Interviewer: Which surface of FlgB, a flagellar rod protein from Planctomycetota, does this nanobody cover? Here are the two starting chains, numbered sequentially.
Target, FlgB: MLNRLFGAGSLSALETMLRFSTERQRVIATNLANVDTRGYRARDLSEGDFRRALDGAFAGRGVPGAFDVREAEDAGALKPGGNNVDLESETAKMVRNGLLHGTAATLLAHQFSLLREAVAGHVIS
Starting nanobody: QVQLVESGGGVVQPGRSLRLSCAASGSSFRINTMGWYRQAPGKQRELVASILNYGGITNYADSVKGRFTISRDNSKNTMYLQMNSLKPEDTAVYYCYAIAYRIIGPGTVDVYRYWGQGTQVTVSS

Predicted starting complex, target first:
């Protein structure tokens, strides 16, 4: 994965990571907000869909506009009242997803800095 | 431990505004999410609004969208709910809610859920 981020299609892949992580954070936020809502079922994005989108970005197929939101495959046990939000699991996902977002943002900023220097004709190095 | 203290409730006429505040205090903690639930007599507790600390992602119940605005002052660990165009249906006890966490290992968190004691909002002539 990291090797490909410095080759062809790297900007599209980084944008895909940012879009996925941004959308996932919204979904996780909604799950956390509804931890005590009767009948609420946790939602998530698909990591399989993410992997396919990354493969597409590296192949030059561009960045998806949106990712499908589905019932979470790793949701907690169904609580009395029909809610299946597992607070520890959702918080851990939030932390990991925040790391993904921050890494992608940092690498993308670095790539734009390199491109800006090359376009401006400055000595790179 | 985190302690949540609500304020700003009261009795108002329909169409008027109130601003609720929730101050979080206690020992060192990371707050993931803060928000408001409400419970009218004979009804189940329902989500009103929430705000995720990272990114400021907000969620609102459909019944309050466009009328209520949640915001947070991170420097004071205080959350606000601006309630405009109040209706008799908004009459309820409003509870401040927080999810806090600590990182205890790689990919592992402890999560703590806190509730305030509630503040009454009554909308009537």
């Amino acid at each position: 994965m990291l090797n490909r981020l410095f080759g062809a299609g790297s900007l599209s892949a980084l944008e895909t990571m940012l879009r996925f992580s941004t959308e996932r954070q919204r979904v996780i936020a909604t799950n956390l907000a509804n931890v005590d809502t009767r009948g609420y079922r946790a939602r998530d994005l698909s990591e399989g869909d993410f992997r396919r989108a990354l493969d597409g970005a590296f192949a030059g197929r561009g960045v998806p506009g949106a990712f499908d939101v589905r019932e979470a495959e790793d949701a907690g046990a169904l609580k009395p009242g029909g809610n299946n939000v597992d607070l520890e699991s959702e918080t851990a996902k939030m932390v990991r997803n925040g790391l993904l977002h921050g890494t992608a943002a940092t690498l993308l900023a670095h790539q734009f800095s390199l491109l800006r220097e090359a376009v401006a004709g400055h000595v790179i190095s | 431990q985190v302690q949540l203290v609500e304020s700003g409730g009261g009795v108002v006429q329909p169409g008027r505004s109130l601003r609720l505040s929730c101050a979080a205090s206690g020992s060192s903690f990371r707050i993931n999410t803060m928000g408001w639930y409400r419970q009218a007599p004979g009804k189940q507790r329902e989500l009103v609004a929430s705000i995720l600390n990272y990114g400021g992602i907000t969620n609102y119940a459909d019944s309050v969208k466009g009328r209520f605005t949640i915001s947070r002052d991170n420097s004071k660990n205080t959350m606000y709910l601006q309630m405009n165009s109040l209706k008799p249906e908004d009459t309820a006890v409003y509870y401040c809610y927080a999810i806090a966490y600590r990182i205890i290992g790689p990919g592992t968190v402890d999560v703590y859920r806190y509730w305030g004691q509630g503040t009454q909002v009554t909308v009537s002539s």

Designer: It covers a mostly helical face. One stretch runs from the target's T22 to A33, a second from L87 to G102, and a loop holding D36 sits at the edge. The middle is greasy, with L32, A33, L87 and M94, while Q25, R26, E88 and H101 add polar and charged spots around it. In the starting pose, the nanobody's CDR2 lies along the first helix, CDR3 reaches the second, and binder R113 forms a salt bridge with target D36. All of this, poses and outcomes alike, comes from computation; nothing here has been measured in a laboratory, and whether any of these designs binds is unknown.

Interviewer: Trial 1 edits CDR1 and CDR2 together, T33→M/G55→L. Would that be a gain or a loss for binding to the target?

Designer: A gain, by prediction, and the pair becomes the baseline. T33 only brushes the target's L32, whereas M33 rests against A29, L32 and A33. G55 has no steady contact, and L55 reaches H101. The likely reason is that both edits add greasy surface where the target can cover it, though the trial can't divide the credit.

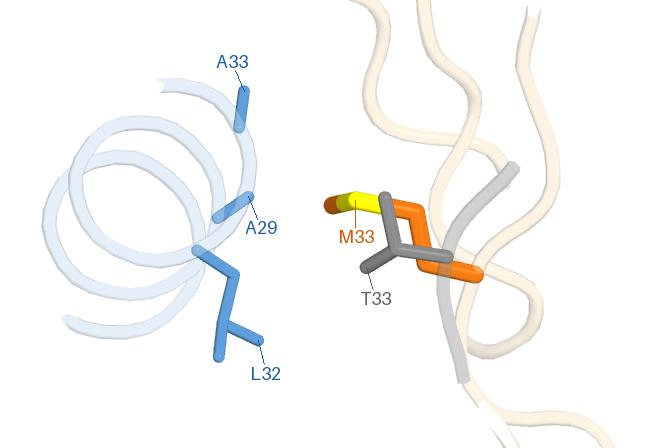
T33→M beside the target's A29, L32 and A33, with the old side chain in gray, the new one in orange and the target's residues in blue. These views use one predicted model apiece and draw its polar contacts as dashes; the text goes by what most predictions agree on, which may be fewer bonds.

Interviewer: Trial 2 is M33→A/Y54→H, again in CDR1 and CDR2. Is it tolerated without loss of affinity?

Designer: No, the predicted affinity drops by a large margin, so the baseline stays. In the baseline, M33 covers A29, L32 and A33 of the target, and Y54 both touches and hydrogen-bonds H101. The model finds no reliable placement for the variant, so there are no new contacts to read. Both replacements are smaller, which probably leaves less to hold the surface, but neither can be blamed alone.

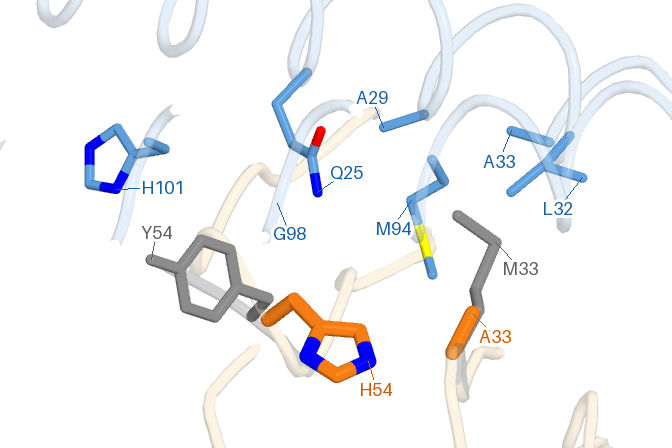
M33→A and Y54→H, laid onto the earlier design's pose, near the target's L32, A33, G98 and H101.

Interviewer: Trial 3 pairs L55→Y in CDR2 with Y101→F in CDR3. Does the variant bind the target more tightly than the baseline does?

Designer: No, far less tightly, according to the model, and the baseline is kept. Y55 leaves the target's H101 for Q25, and neighboring Y54 loses its hydrogen bond to H101. F101 still sits against T91 and V95, as Y101 does. The visible damage is therefore around H101, but the contacts don't settle how much each edit contributes.

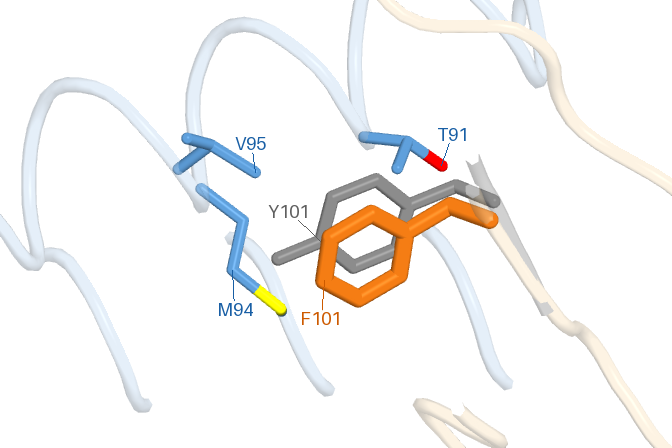
Y101→F beside the target's T91, M94 and V95.

Interviewer: Trial 4 is a single CDR3 edit, V111→H. Stronger binder, weaker binder, or no change?

Designer: Weaker binder, by a wide predicted margin; the baseline is unchanged. V111 nestles against the target's L87, E88 and T91. With H111 the model no longer settles on a pose. Histidine is bulkier and more polar than valine, so it probably suits this partly greasy spot poorly.

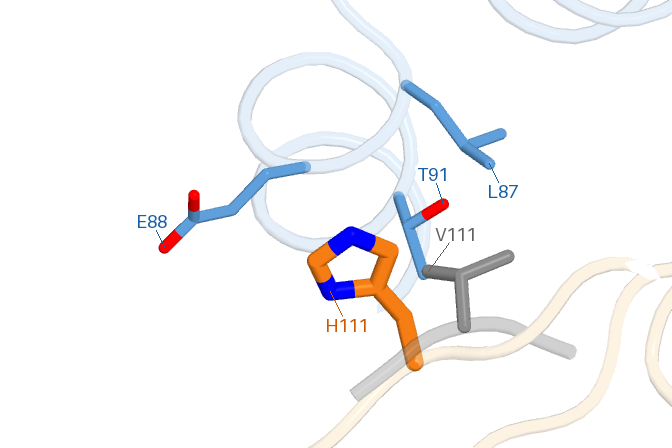
V111→H beside the target's L87, E88 and T91.

Interviewer: Trial 5 goes to CDR1 with N32→R. A gain or a loss for binding?

Designer: A loss, and a large one in the prediction, so the edit is dropped. N32 lies against the target's M94, while R32 finds no lasting contact at all. Binder N59 also loses its touch on A33. A long, charged side chain is likely a poor partner for greasy M94.

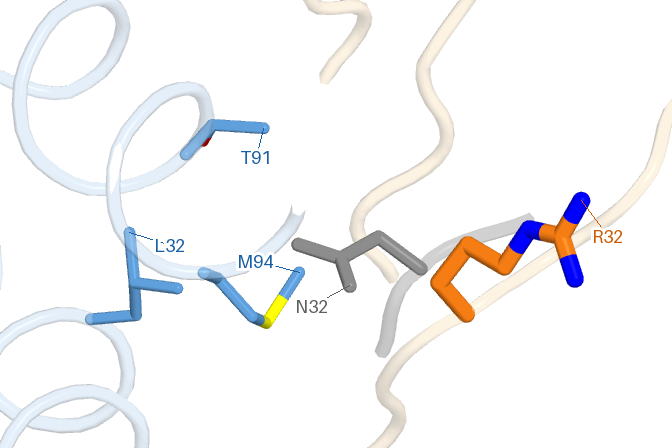
N32→R near the target's L32, T91 and M94.

Interviewer: Trial 6 tries a different residue there and adds a CDR2 edit: N32→M/I57→E. Is the pair tolerated?

Designer: No, much of the predicted affinity is lost, and the baseline stands. M32 actually touches more of the target than N32 does, adding L32 and T91 to M94. E57 makes a salt bridge with R26 but gives up I57's contacts with Q25 and A29, and binder V109 comes away from E88. One salt bridge may not repay the lost greasy contact, though the trial doesn't separate the two edits.

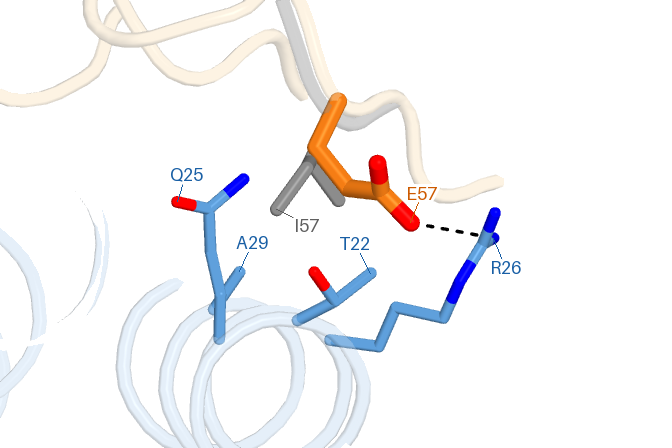
I57→E beside the target's T22, Q25, R26 and A29.

Interviewer: Trial 7 keeps N32 and makes only I57→F. Does this variant bind more tightly than the baseline?

Designer: Yes, more tightly, the model predicts, and F57 joins the baseline. The ring keeps the target's Q25 and R26 but lets go of A29, and binder Y37 gains a hydrogen bond to D36. The edit is alone here, so the gain belongs to it. A plausible reason is that a broad aromatic ring lies well against the long side chains of Q25 and R26.

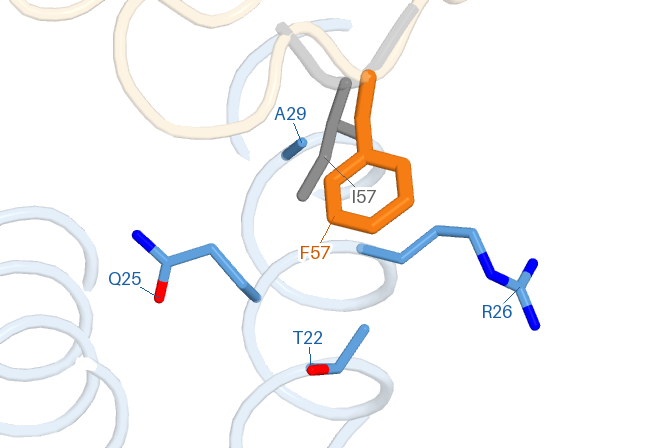
I57→F beside the target's T22, Q25, R26 and A29.

Interviewer: Trial 8 returns to that position with F57→T. Which bin: stronger, weaker, or no change?

Designer: Weaker, with a large predicted drop, so F57 stays. T57 still meets the target's R26 but no longer reaches Q25. Threonine is small and has no ring, which probably leaves much of this patch uncovered.

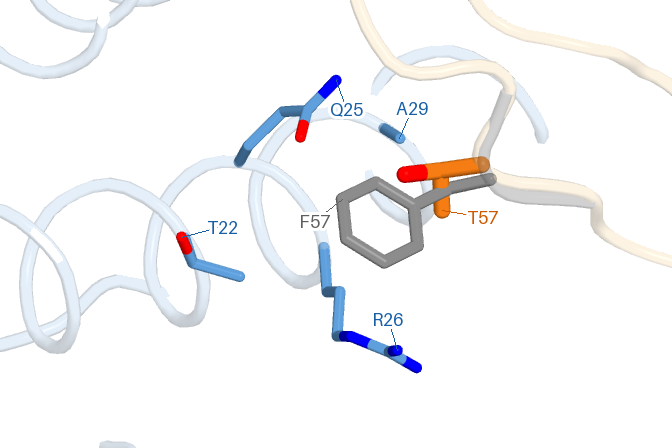
F57→T beside the target's T22, Q25, R26 and A29.

Interviewer: Trial 9 combines three edits, L55→Y/F57→Q/R113→T. A gain or a loss?

Designer: A loss, again large by prediction, and the baseline holds. The whole pose shifts. Y55 has no steady contact, Q57 only grazes the target's A29, and the salt bridge from R113 to D36 disappears. T113 bonds to E88 instead, through both its backbone and its side chain, and binder N32 picks up a hydrogen bond to T91. Those new bonds evidently don't compensate, but three edits and a moved pose leave the cause open.

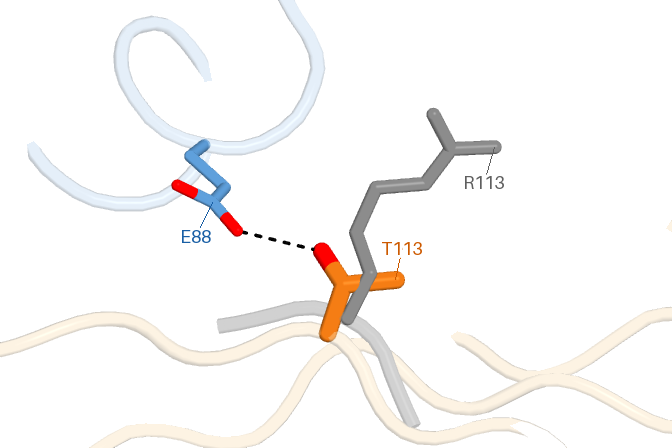
R113→T near the target's E88, with the old binder laid onto the new pose.

Interviewer: Trial 10 is G107→D in CDR3. Is it tolerated without loss of affinity?

Designer: Yes, tolerated, with predicted affinity about the same, so the baseline isn't replaced. G107 just skims the target's A92 and R96, and D107 forms a salt bridge with R96. The cost of stripping water from both charges may cancel the benefit.

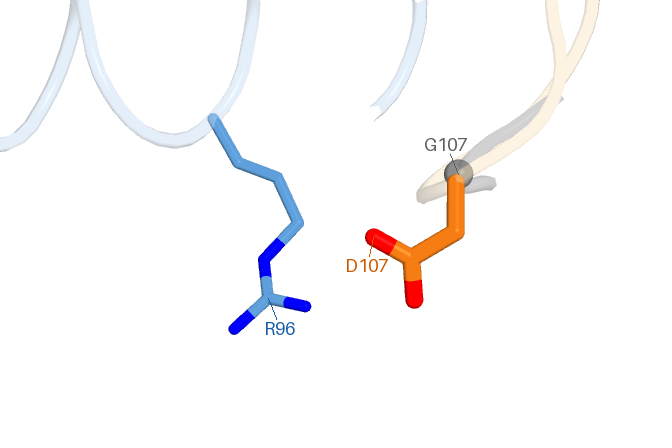
G107→D beside the target's R96.

Interviewer: Trial 11 joins one CDR1 edit to two in CDR3: N32→A/I99→L/A100→G. Does it bind more tightly than the baseline?

Designer: Yes, more tightly, in the model's estimate, and all three edits carry forward. A32 settles on the target's M94, where N32 has only loose contact. L99 sits firmly against L32 and L87, which I99 merely grazes. Position 100 has no steady contact before or after. Elsewhere, binder M33 moves from A29 to A33, and N59 gains a hydrogen bond to the backbone of A29. Better greasy contact is a reasonable explanation, but the three edits can't be ranked.

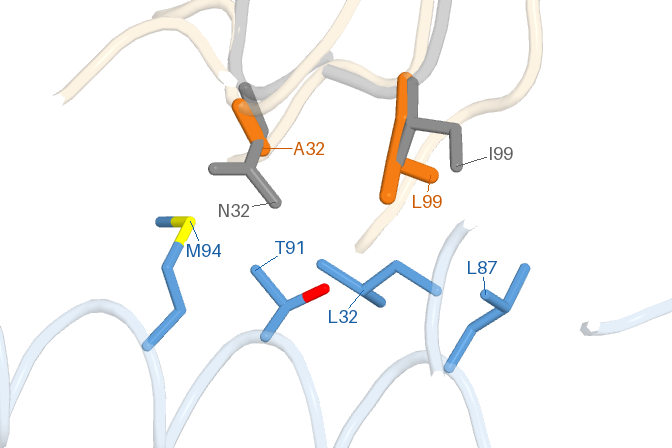
N32→A and I99→L near the target's L32, L87, T91 and M94.

Interviewer: Trial 12 repeats F57→T on this new baseline. Stronger binder, weaker binder, or no change?

Designer: Weaker binder, a plain predicted loss, and F57 remains. F57 now covers the target's T22, Q25 and R26. T57 keeps R26 and touches A29, but misses the other two, and binder N59 loses its contact with T30. The smaller side chain again seems to cover too little.

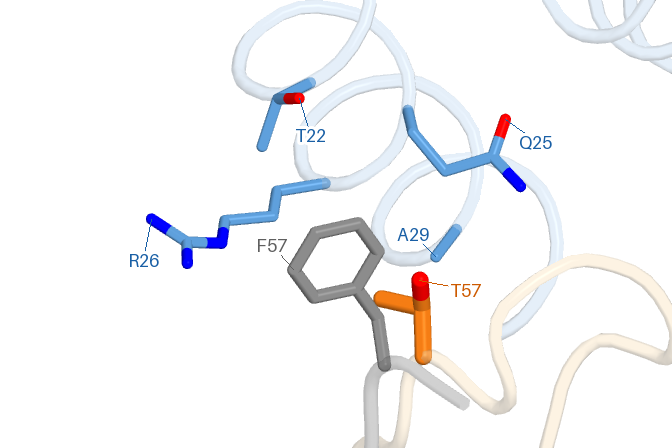
F57→T, on the newer baseline, beside the target's T22, Q25, R26 and A29.

Interviewer: Trial 13 makes S50→E/Y54→G in CDR2 and R113→N in CDR3. A gain or a loss?

Designer: A loss, predicted to be large, so nothing changes in the baseline. There, S50 lightly touches the target's A33, Y54 contacts G98 and hydrogen-bonds H101, and R113 pairs with D36. The variant yields no dependable pose. Y54→G removes an entire side chain and R113→N removes a positive charge, so either could matter, as could the charge added at position 50.

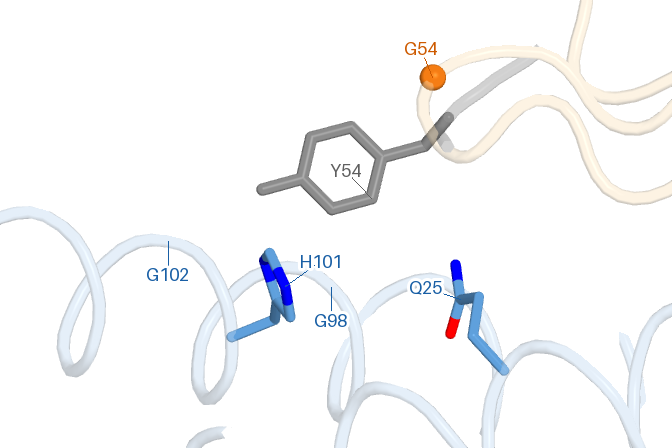
Y54→G, laid onto the earlier design's pose, near the target's Q25, G98, H101 and G102.

Interviewer: Trial 14 is Y54→Q/F57→Y/G107→L. Is that combination tolerated?

Designer: No, predicted affinity falls sharply, and the baseline stays. Once more the model can't place the variant with confidence. Y54→Q takes away the aromatic ring that meets the target's H101, which may contribute. F57→Y keeps a ring near R26, and G107→L puts a greasy side chain near A92 and R96, but neither effect can be isolated.

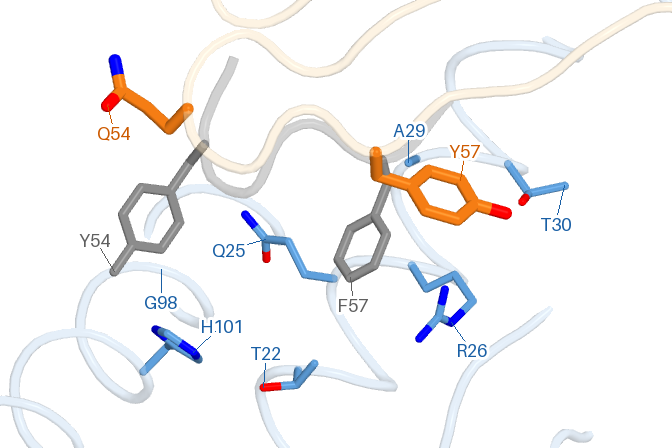
Y54→Q and F57→Y, laid onto the earlier design's pose, near the target's Q25, R26, G98 and H101.

Interviewer: Trial 15 restores two earlier residues, A32→N/F57→I. Does the variant bind more tightly than the baseline?

Designer: No, less tightly, a plain loss by prediction, so A32 and F57 stay. N32 still touches the target's M94, but binder Y101 lets go of it. I57 gains A29 and gives up T22, while N59 loses its hydrogen bond to the backbone of A29. Losing the ring at 57 fits the gain seen when F57 first went in, though the share due to N32 is unknown.

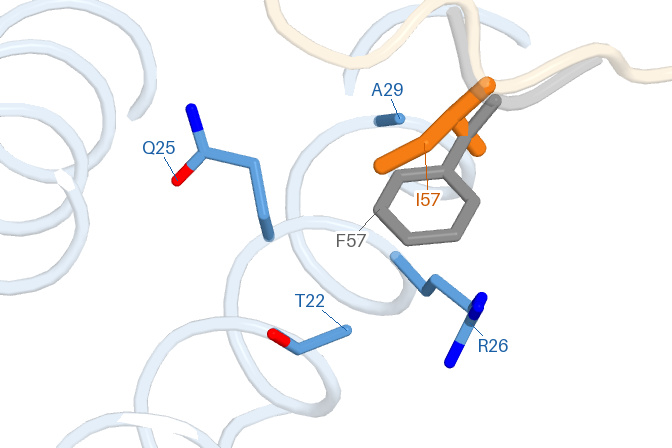
F57→I beside the target's T22, Q25, R26 and A29.

Interviewer: Trial 16 revisits CDR3 with V111→T. Which bin does it go in?

Designer: No change: predicted affinity is about the same, and the baseline keeps V111. T111 holds the same contacts with the target's L87, E88 and T91 and adds a hydrogen bond to E88. Threonine is close to valine in size, which likely explains why it fits, but the contacts don't show why the extra bond brings no benefit.

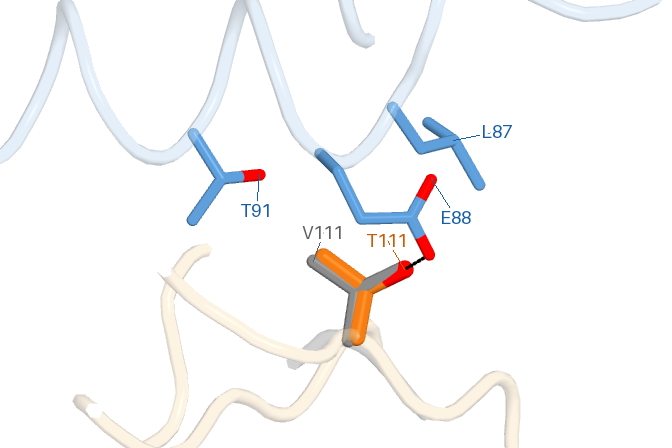
V111→T beside the target's L87, E88 and T91.

Interviewer: So which design finishes as the overall best?

Designer: The one from trial 11, carrying T33→M, G55→L, I57→F, N32→A, I99→L and A100→G. It is predicted to bind far more strongly than the starting nanobody, with a confidently modelled interface.
Best design: QVQLVESGGGVVQPGRSLRLSCAASGSSFRIAMMGWYRQAPGKQRELVASILNYLGFTNYADSVKGRFTISRDNSKNTMYLQMNSLKPEDTAVYYCYALGYRIIGPGTVDVYRYWGQGTQVTVSS

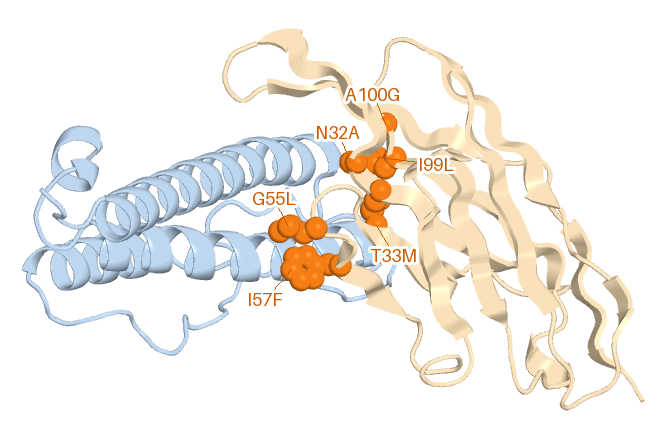
The whole final complex, with the target in pale blue, the binder in pale orange and the side chains that differ from the start as orange spheres.

Interviewer: What does this target want from a binder?

Designer: The predictions favor a broad aromatic side chain at binder position 57, against the target's T22, Q25 and R26. F57 is the clearest lesson: it beats isoleucine in a single-edit trial, and threonine loses to it twice. Glutamate and glutamine appear there only in losing combinations.

Around the target's L32, A33, L87 and M94, the predictions favor greasy side chains: M33, L99 and a small A32. Each arrives with other edits, so its own share is uncertain. Arginine at 32 is the one to avoid, since it loses on its own.

At 111, a compact side chain suits the target's L87, E88 and T91. Valine and threonine look equal, and histidine does badly. Position 107 accepts glycine or aspartate equally.

Y54 at the target's H101 and R113 at D36 look worth keeping, as does L55. Every trial that changes them loses, but always alongside other edits, so that advice is softer. Finally, a new polar bond is no guarantee: those gained at 57, 107, 111 and 113 never come with a predicted improvement, so covering the surface well deserves attention first.